Researcher: The target is a bAvd-like domain-containing protein from Eubacteriales.

Target sequence: MEESQNTGTVTKDDSFQILQKVEDMIDYAYPLIKKWSIADKYAIGNDLMDCMKKLLRLSVDIREKYYKKTTLGDFDRENKTLQEFIKVAYDLNILKGLSSYKEWTRRSEEIGRMIGGFINTVNGANSDADNTATQQQKSSRYGNSRYKRH

Starting minibinder: NSQDEEIKRRLIRQLEALLKLLIEFIEENGVPEEEAERAREEFYKLLDKAKEPDASLKEVAKAFKEAHKLVVELMDKYEKRQ

Modeller: All structures and outcomes here are computed, and none has been checked by experiment.

Researcher: True or false: mutating the binder with R13K/A17G/E28D/K49L raises its affinity.

Modeller: False; predicted affinity falls, and no reliable bound structure emerges. Of the four, only A17 makes even light contact, with target Y42. Glycine removes that methyl group and may loosen helix 1, but the mutations come together, so none can be singled out.

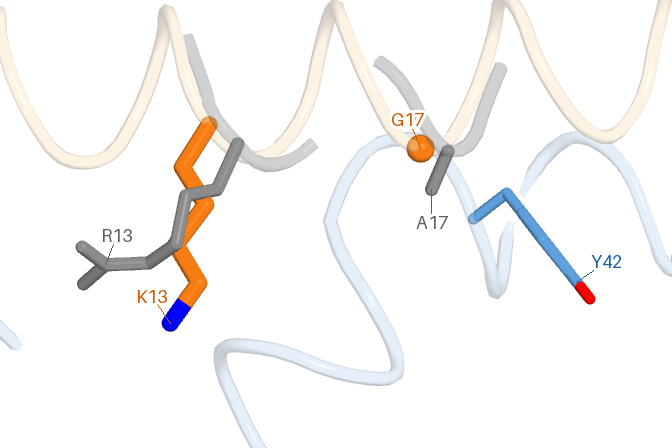
A17G and R13K near target Y42, with old side chains gray, new ones orange and target residues blue. Throughout, dashed lines are the polar contacts of just the one model drawn; a bond that most other predictions lack is treated as absent in the text.

Researcher: How would you describe the impact of A61T?

Modeller: Positive, according to the prediction. A61, in helix 3, has no lasting contact, whereas the larger threonine just reaches target V88. It may fill a little space beside that nonpolar residue, though so light a contact explains little. A61T enters the parent sequence, the best design so far.

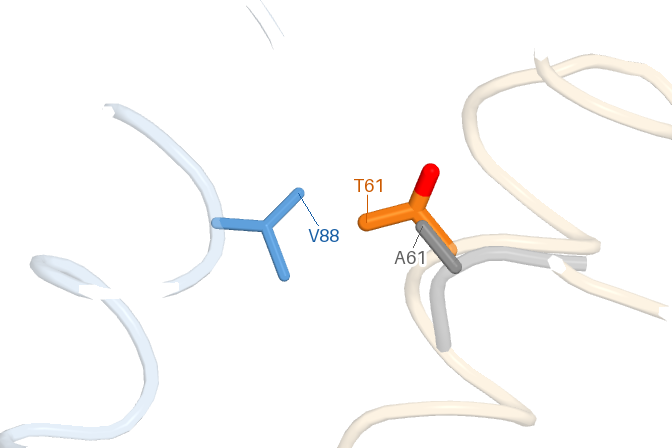
A61T beside target V88.

Researcher: Would V72E outcompete the parent sequence?

Modeller: No, it is predicted to lose badly, with no dependable binding pose. V72, in helix 3, grazes target A39 and D40. Glutamate would bring a negative charge near that aspartate, and a charged group may also be hard to accommodate in this spot.

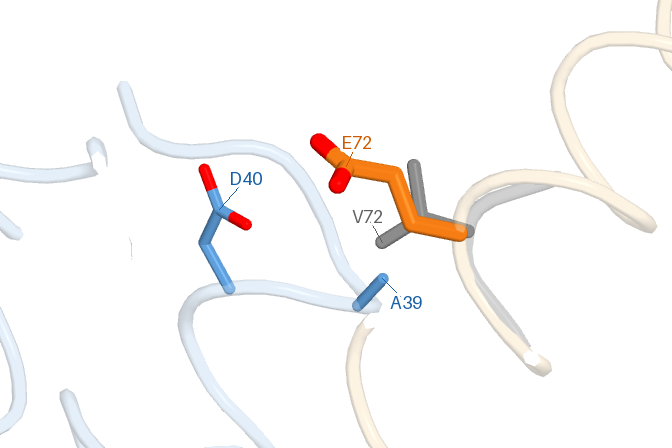
V72E beside target A39 and D40.

Researcher: How does Q14N compare with the parent sequence?

Modeller: It far outperforms it in predicted affinity and is carried forward. Q14, in helix 1, packs against target D47 and hydrogen-bonds to it. Asparagine, one carbon shorter, keeps that bond, adds another to the backbone of target A43 and packs against A43. Binder L18 also gains contact with target A39, suggesting that the shorter amide lets the helix sit more snugly.

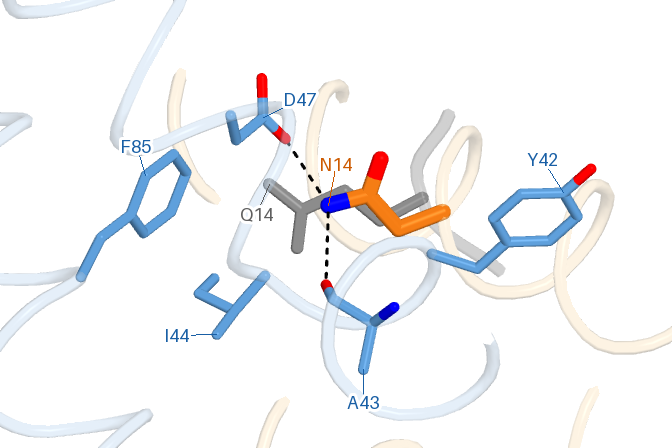
Q14N with target Y42, A43, I44, D47 and F85.

Researcher: Does Y44K favour or disfavour binding?

Modeller: Neither, as modelled. Binder position 44 lies in helix 2, and neither tyrosine nor lysine makes a lasting contact with the target, which probably explains the indifference. The parent sequence keeps tyrosine.

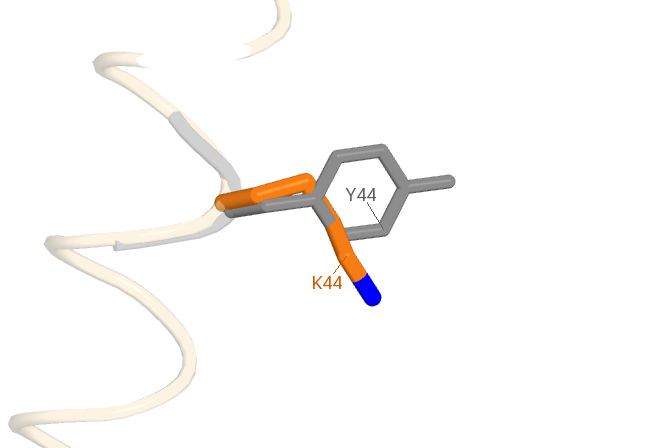
Y44K, with no target residue close enough to draw.

Researcher: Is K65M affinity-enhancing, affinity-reducing or affinity-neutral?

Modeller: Neutral, by prediction, so K65 stays. In helix 3, lysine and methionine both rest against target D91 and L92, although binder L18 loses its contact with target A39. The long carbon chain they share seems to matter more than the charge.

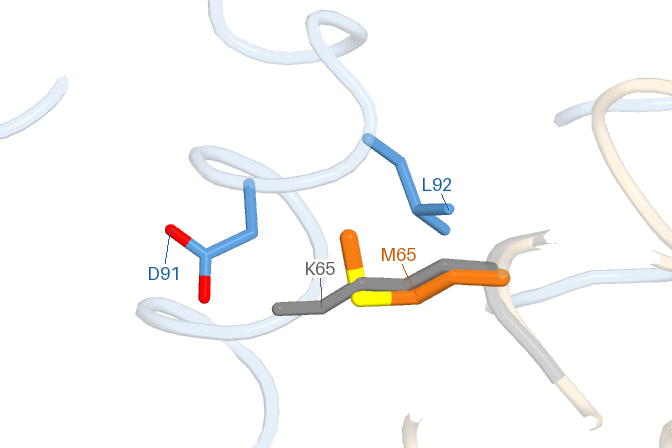
K65M beside target D91 and L92.

Researcher: True or false: Q3L/K8A/F64L/A67G boosts affinity.

Modeller: True, predicted affinity rises, and all four join the parent sequence. In helix 1, Q3 gives up a hydrogen bond to target T81, and leucine packs against target R77 instead. In helix 3, F64 covers target A43, V88 and L92, while the smaller leucine keeps only L92. Positions 8 and 67 stay out of contact.

Elsewhere, binder E6 gains a salt bridge to target R77, binder K65 hydrogen-bonds to the backbone of target D91, and binder H68 reaches target A39. Binder R13 loses a salt bridge to target D47. The interface seems to resettle, and no single mutation can take the credit.

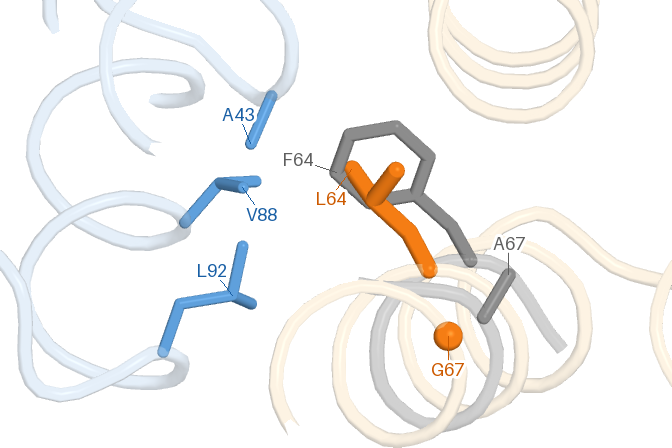
F64L and A67G with target A43, V88 and L92.

Researcher: What impact does S2G have?

Modeller: A negligible one is predicted. S2, at the start of helix 1, only brushes target R77, and losing that contact with glycine appears to cost little. Serine stays.

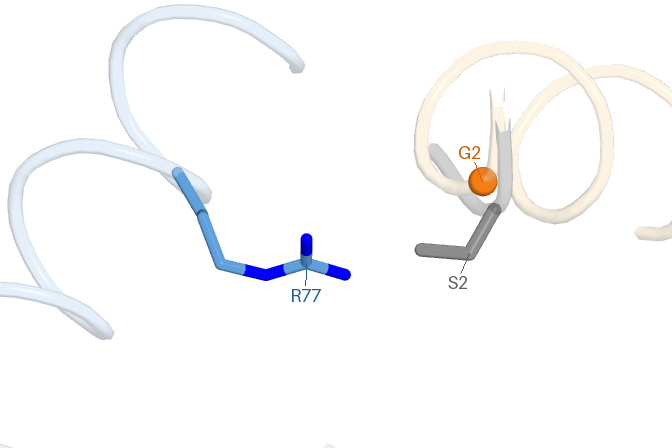
S2G near target R77.

Researcher: Would E6Q beat the parent sequence?

Modeller: Plausibly not; the two are evenly matched in the prediction. In helix 1, the salt bridge from E6 to target R77 becomes a hydrogen bond from glutamine. The negative charge seems dispensable, but the parent sequence is unchanged.

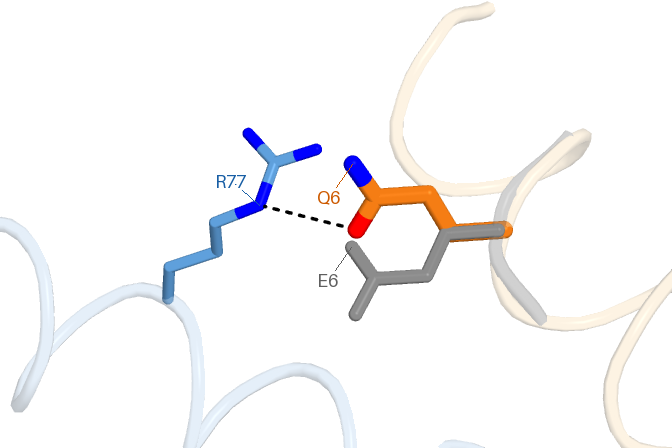
E6Q beside target R77.

Researcher: How does R10Q/N14K/L21M/L64I compare?

Modeller: Its predicted affinity falls far short. Q10 still packs against target F85 but lacks arginine's salt bridge to target D47. K14 forms its own bridge to D47 and bonds to the backbone of target Y42, giving up asparagine's hold on A43. M21 covers target I38, A39 and Y42 as leucine does, while I64 trades packing on target L92 for glancing contacts.

Binder A17 and L18 also lose some packing, and K65 loses its hydrogen bond. The long lysine may displace helix 1, but this step cannot separate the causes.

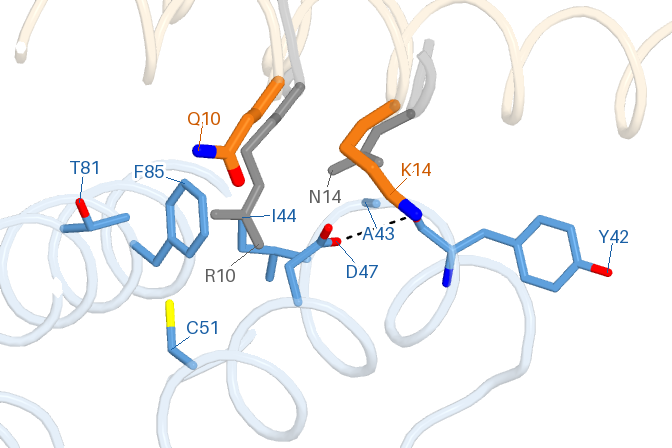
N14K and R10Q among target Y42, A43, D47 and F85.

Researcher: Is S2D/L3I/N14P/K65Y favourable or unfavourable for binding?

Modeller: Neither, in the prediction, and it is not adopted. D2 loses serine's light contact with target R77, while I3 packs against both R77 and K80. P14 rests on target A43 and D47 without asparagine's hydrogen bonds, and Y65 keeps target L92 but loses D91. Binder R10's salt bridge and L64's packing also disappear.

The contacts do not explain the level outcome well. A compact residue may be enough at position 14, or the other mutations may compensate.

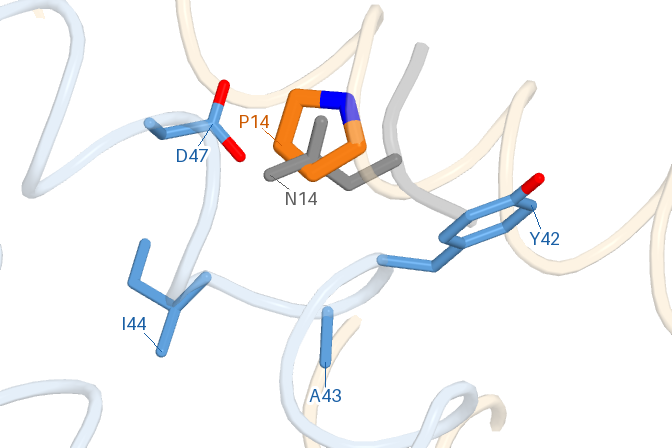
N14P with target Y42, A43, I44 and D47.

Researcher: How would you categorise H68S?

Modeller: As affinity-reducing, by prediction. H68, in helix 3, packs against target A39, A43, L92 and I94 and hydrogen-bonds to D40. Serine merely skims A39, D40 and A43, apparently too small to do either job.

Binder L11 and L64 gain some packing, but binder I7 loses target T81, and binder D4 approaches the like-charged target E84. Histidine stays.

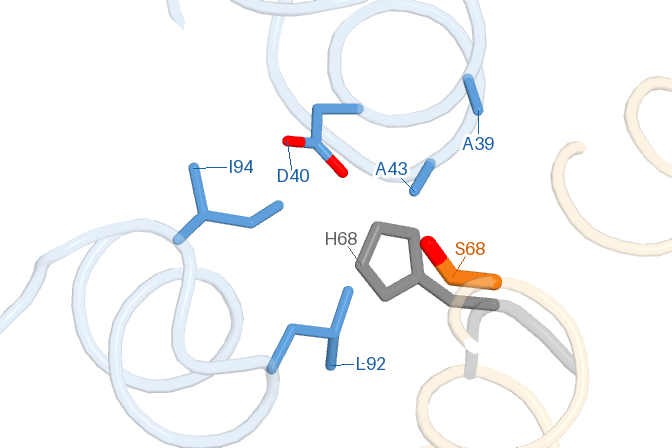
H68S with target A39, D40, A43, L92 and I94.

Researcher: True or false: L64V increases affinity.

Modeller: False; predicted affinity stays level. Leucine packs against target L92, whereas valine only grazes A43 and L92, and binder K65 loses its bond to the backbone of target D91. Neither interaction seems essential, though leucine is retained.

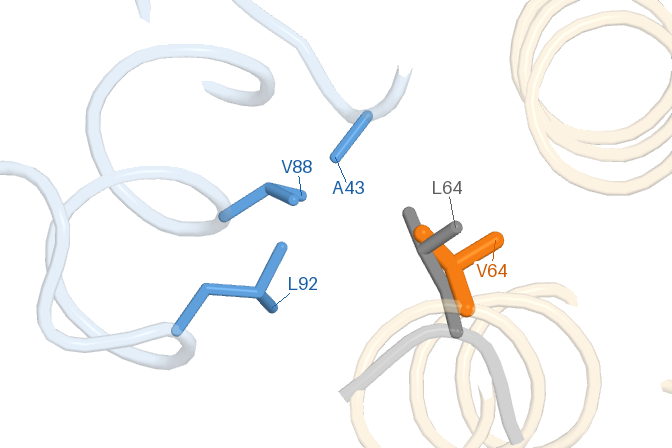
L64V with target A43, V88 and L92.

Researcher: How would you describe the effect of E6D?

Modeller: Negligible, as computed. The shorter acid still forms the salt bridge with target R77, and the backbone of binder N1 adds a hydrogen bond to that arginine with no evident benefit. E6 stays.

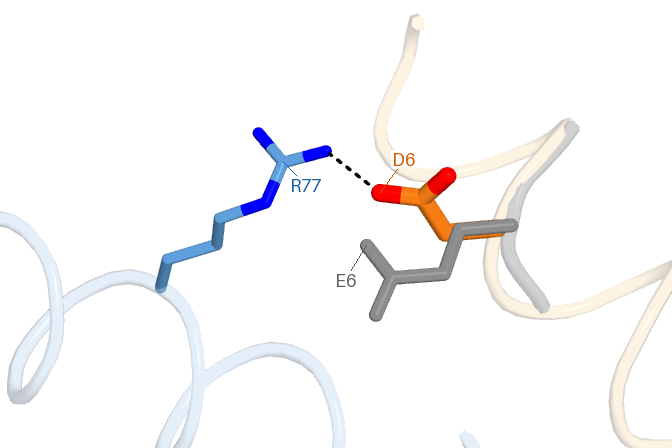
E6D beside target R77.

Researcher: Would L11T/N14V/L64E/V72K outcompete the parent sequence?

Modeller: No, it is predicted to lose heavily, and no trustworthy complex forms. Binder L11 lies lightly against target I44, F85 and V88, and threonine is smaller and more polar. V14 cannot make asparagine's hydrogen bonds. E64 puts a charge where leucine meets target L92, and K72 puts one near target A39 and D40.

Any of these could contribute. Both charges tried at position 72 accompany a lost pose, although only glutamate is tested alone.

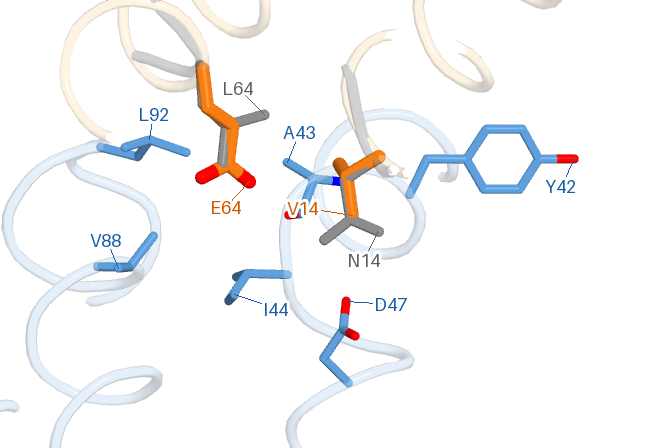
N14V and L64E laid onto the parent sequence's pose, with target A43, D47, V88 and L92.

Researcher: How does A8M compare?

Modeller: It closely matches the parent sequence in predicted affinity and is not kept. Although position 8 is in helix 1, neither alanine nor methionine engages the target, so the extra bulk presumably has nothing to act on.

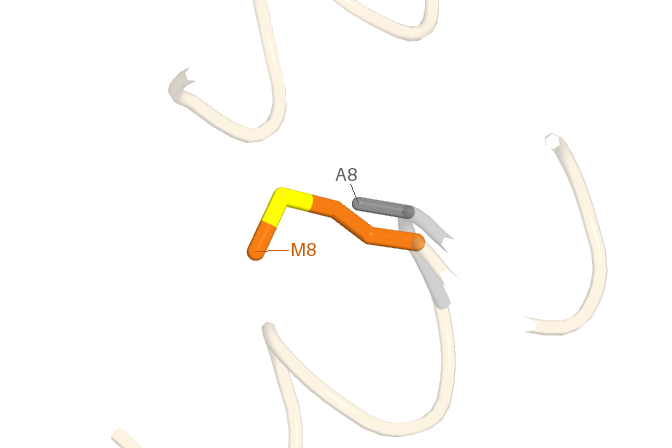
A8M, with no target residue near enough to show.

Researcher: Does E6R help or hinder binding?

Modeller: Neither, the prediction says, so E6 remains. Reversing the charge removes the salt bridge to target R77, and the new arginine only brushes target T81. With glutamine and aspartate also level, this bridge appears to contribute little.

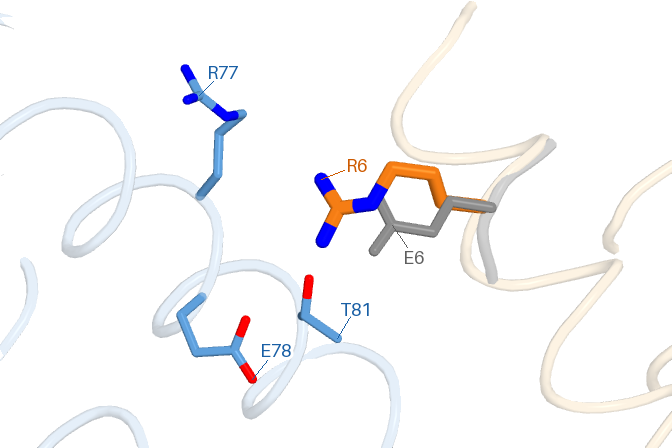
E6R with target R77, E78 and T81.

Researcher: Which category does L3F/L11F/A17I/L64F fall into?

Modeller: Affinity-reducing, as modelled, so it is set aside. F3 moves from target R77 to K80 and T81, F11 packs more firmly against target F85 and V88, and I17 keeps target Y42. F64 adds target A43 and V88 to L92, and binder K65 gains a salt bridge to target D91.

However, binder N14 loses its packing on target A43, L18 loses target Y42, and E6 loses its bridge. The combined bulk may keep helix 1 from seating closely.

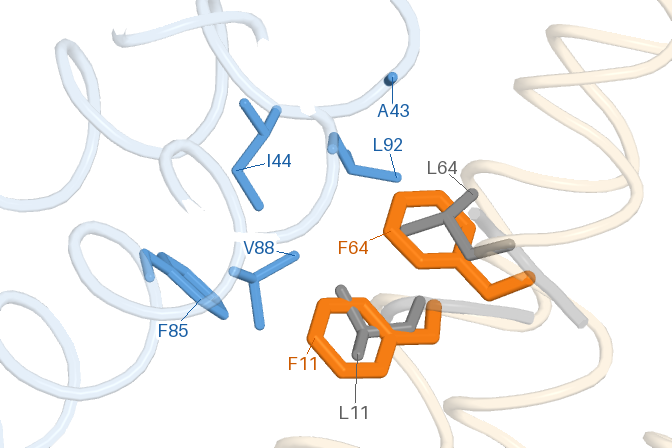
L64F and L11F with target A43, I44, F85, V88 and L92.

Researcher: True or false: L18V improves affinity.

Modeller: False; predicted affinity is about the same, and leucine stays. In helix 1, L18 packs against target A39, Y42 and A43. Valine keeps the latter two, and binder L64 picks up A43, so a smaller nonpolar residue seems adequate.

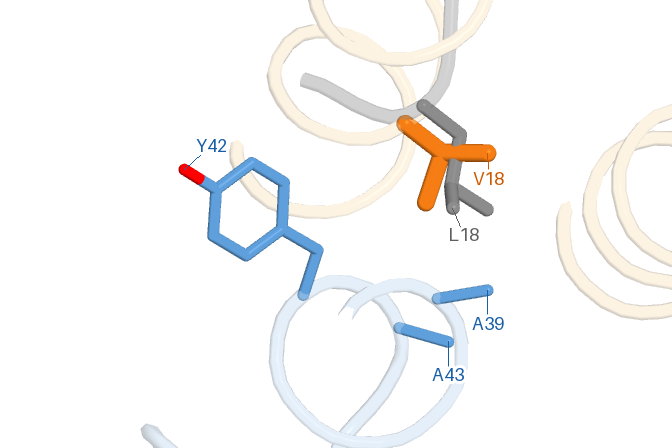
L18V with target A39, Y42 and A43.

Researcher: Which design is best overall?

Modeller: The one carrying A61T, Q14N and Q3L/K8A/F64L/A67G. It is predicted to bind far better than the start, with a confidently modelled interface.

Final sequence: NSLDEEIARRLIRNLEALLKLLIEFIEENGVPEEEAERAREEFYKLLDKAKEPDASLKEVTKALKEGHKLVVELMDKYEKRQ

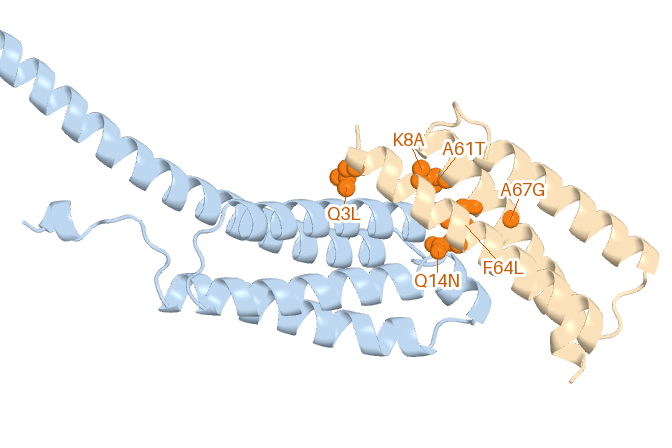
The final complex, with the target pale blue, the binder pale orange and side chains that differ from the start as orange spheres.

Researcher: What does this target want from a binder?

Modeller: The predictions favour close packing by helices 1 and 3, with a few well-placed polar groups. The clearest preferences are asparagine at binder position 14, bonding to target D47 and the A43 backbone, and histidine at 68, bonding to target D40 amid nonpolar neighbours. Threonine is favoured over alanine at 61.

Around these, binder A17, L18 and L21 cover the target patch of I38, A39, Y42 and A43. Binder I7 and R10 meet target F85, with R10 also pairing with D47. Leucine or valine at 64 and a long side chain at 65 suit target L92. Binder positions 2, 6, 8 and 44 tolerate the changes tried.

The predictions argue against shrinking H68 to serine or placing an acid at 72. More tentatively, since the evidence comes from combined mutations, they disfavour lysine at 14, glycine at 17, charge at 64, and several bulky replacements at once across the binding face.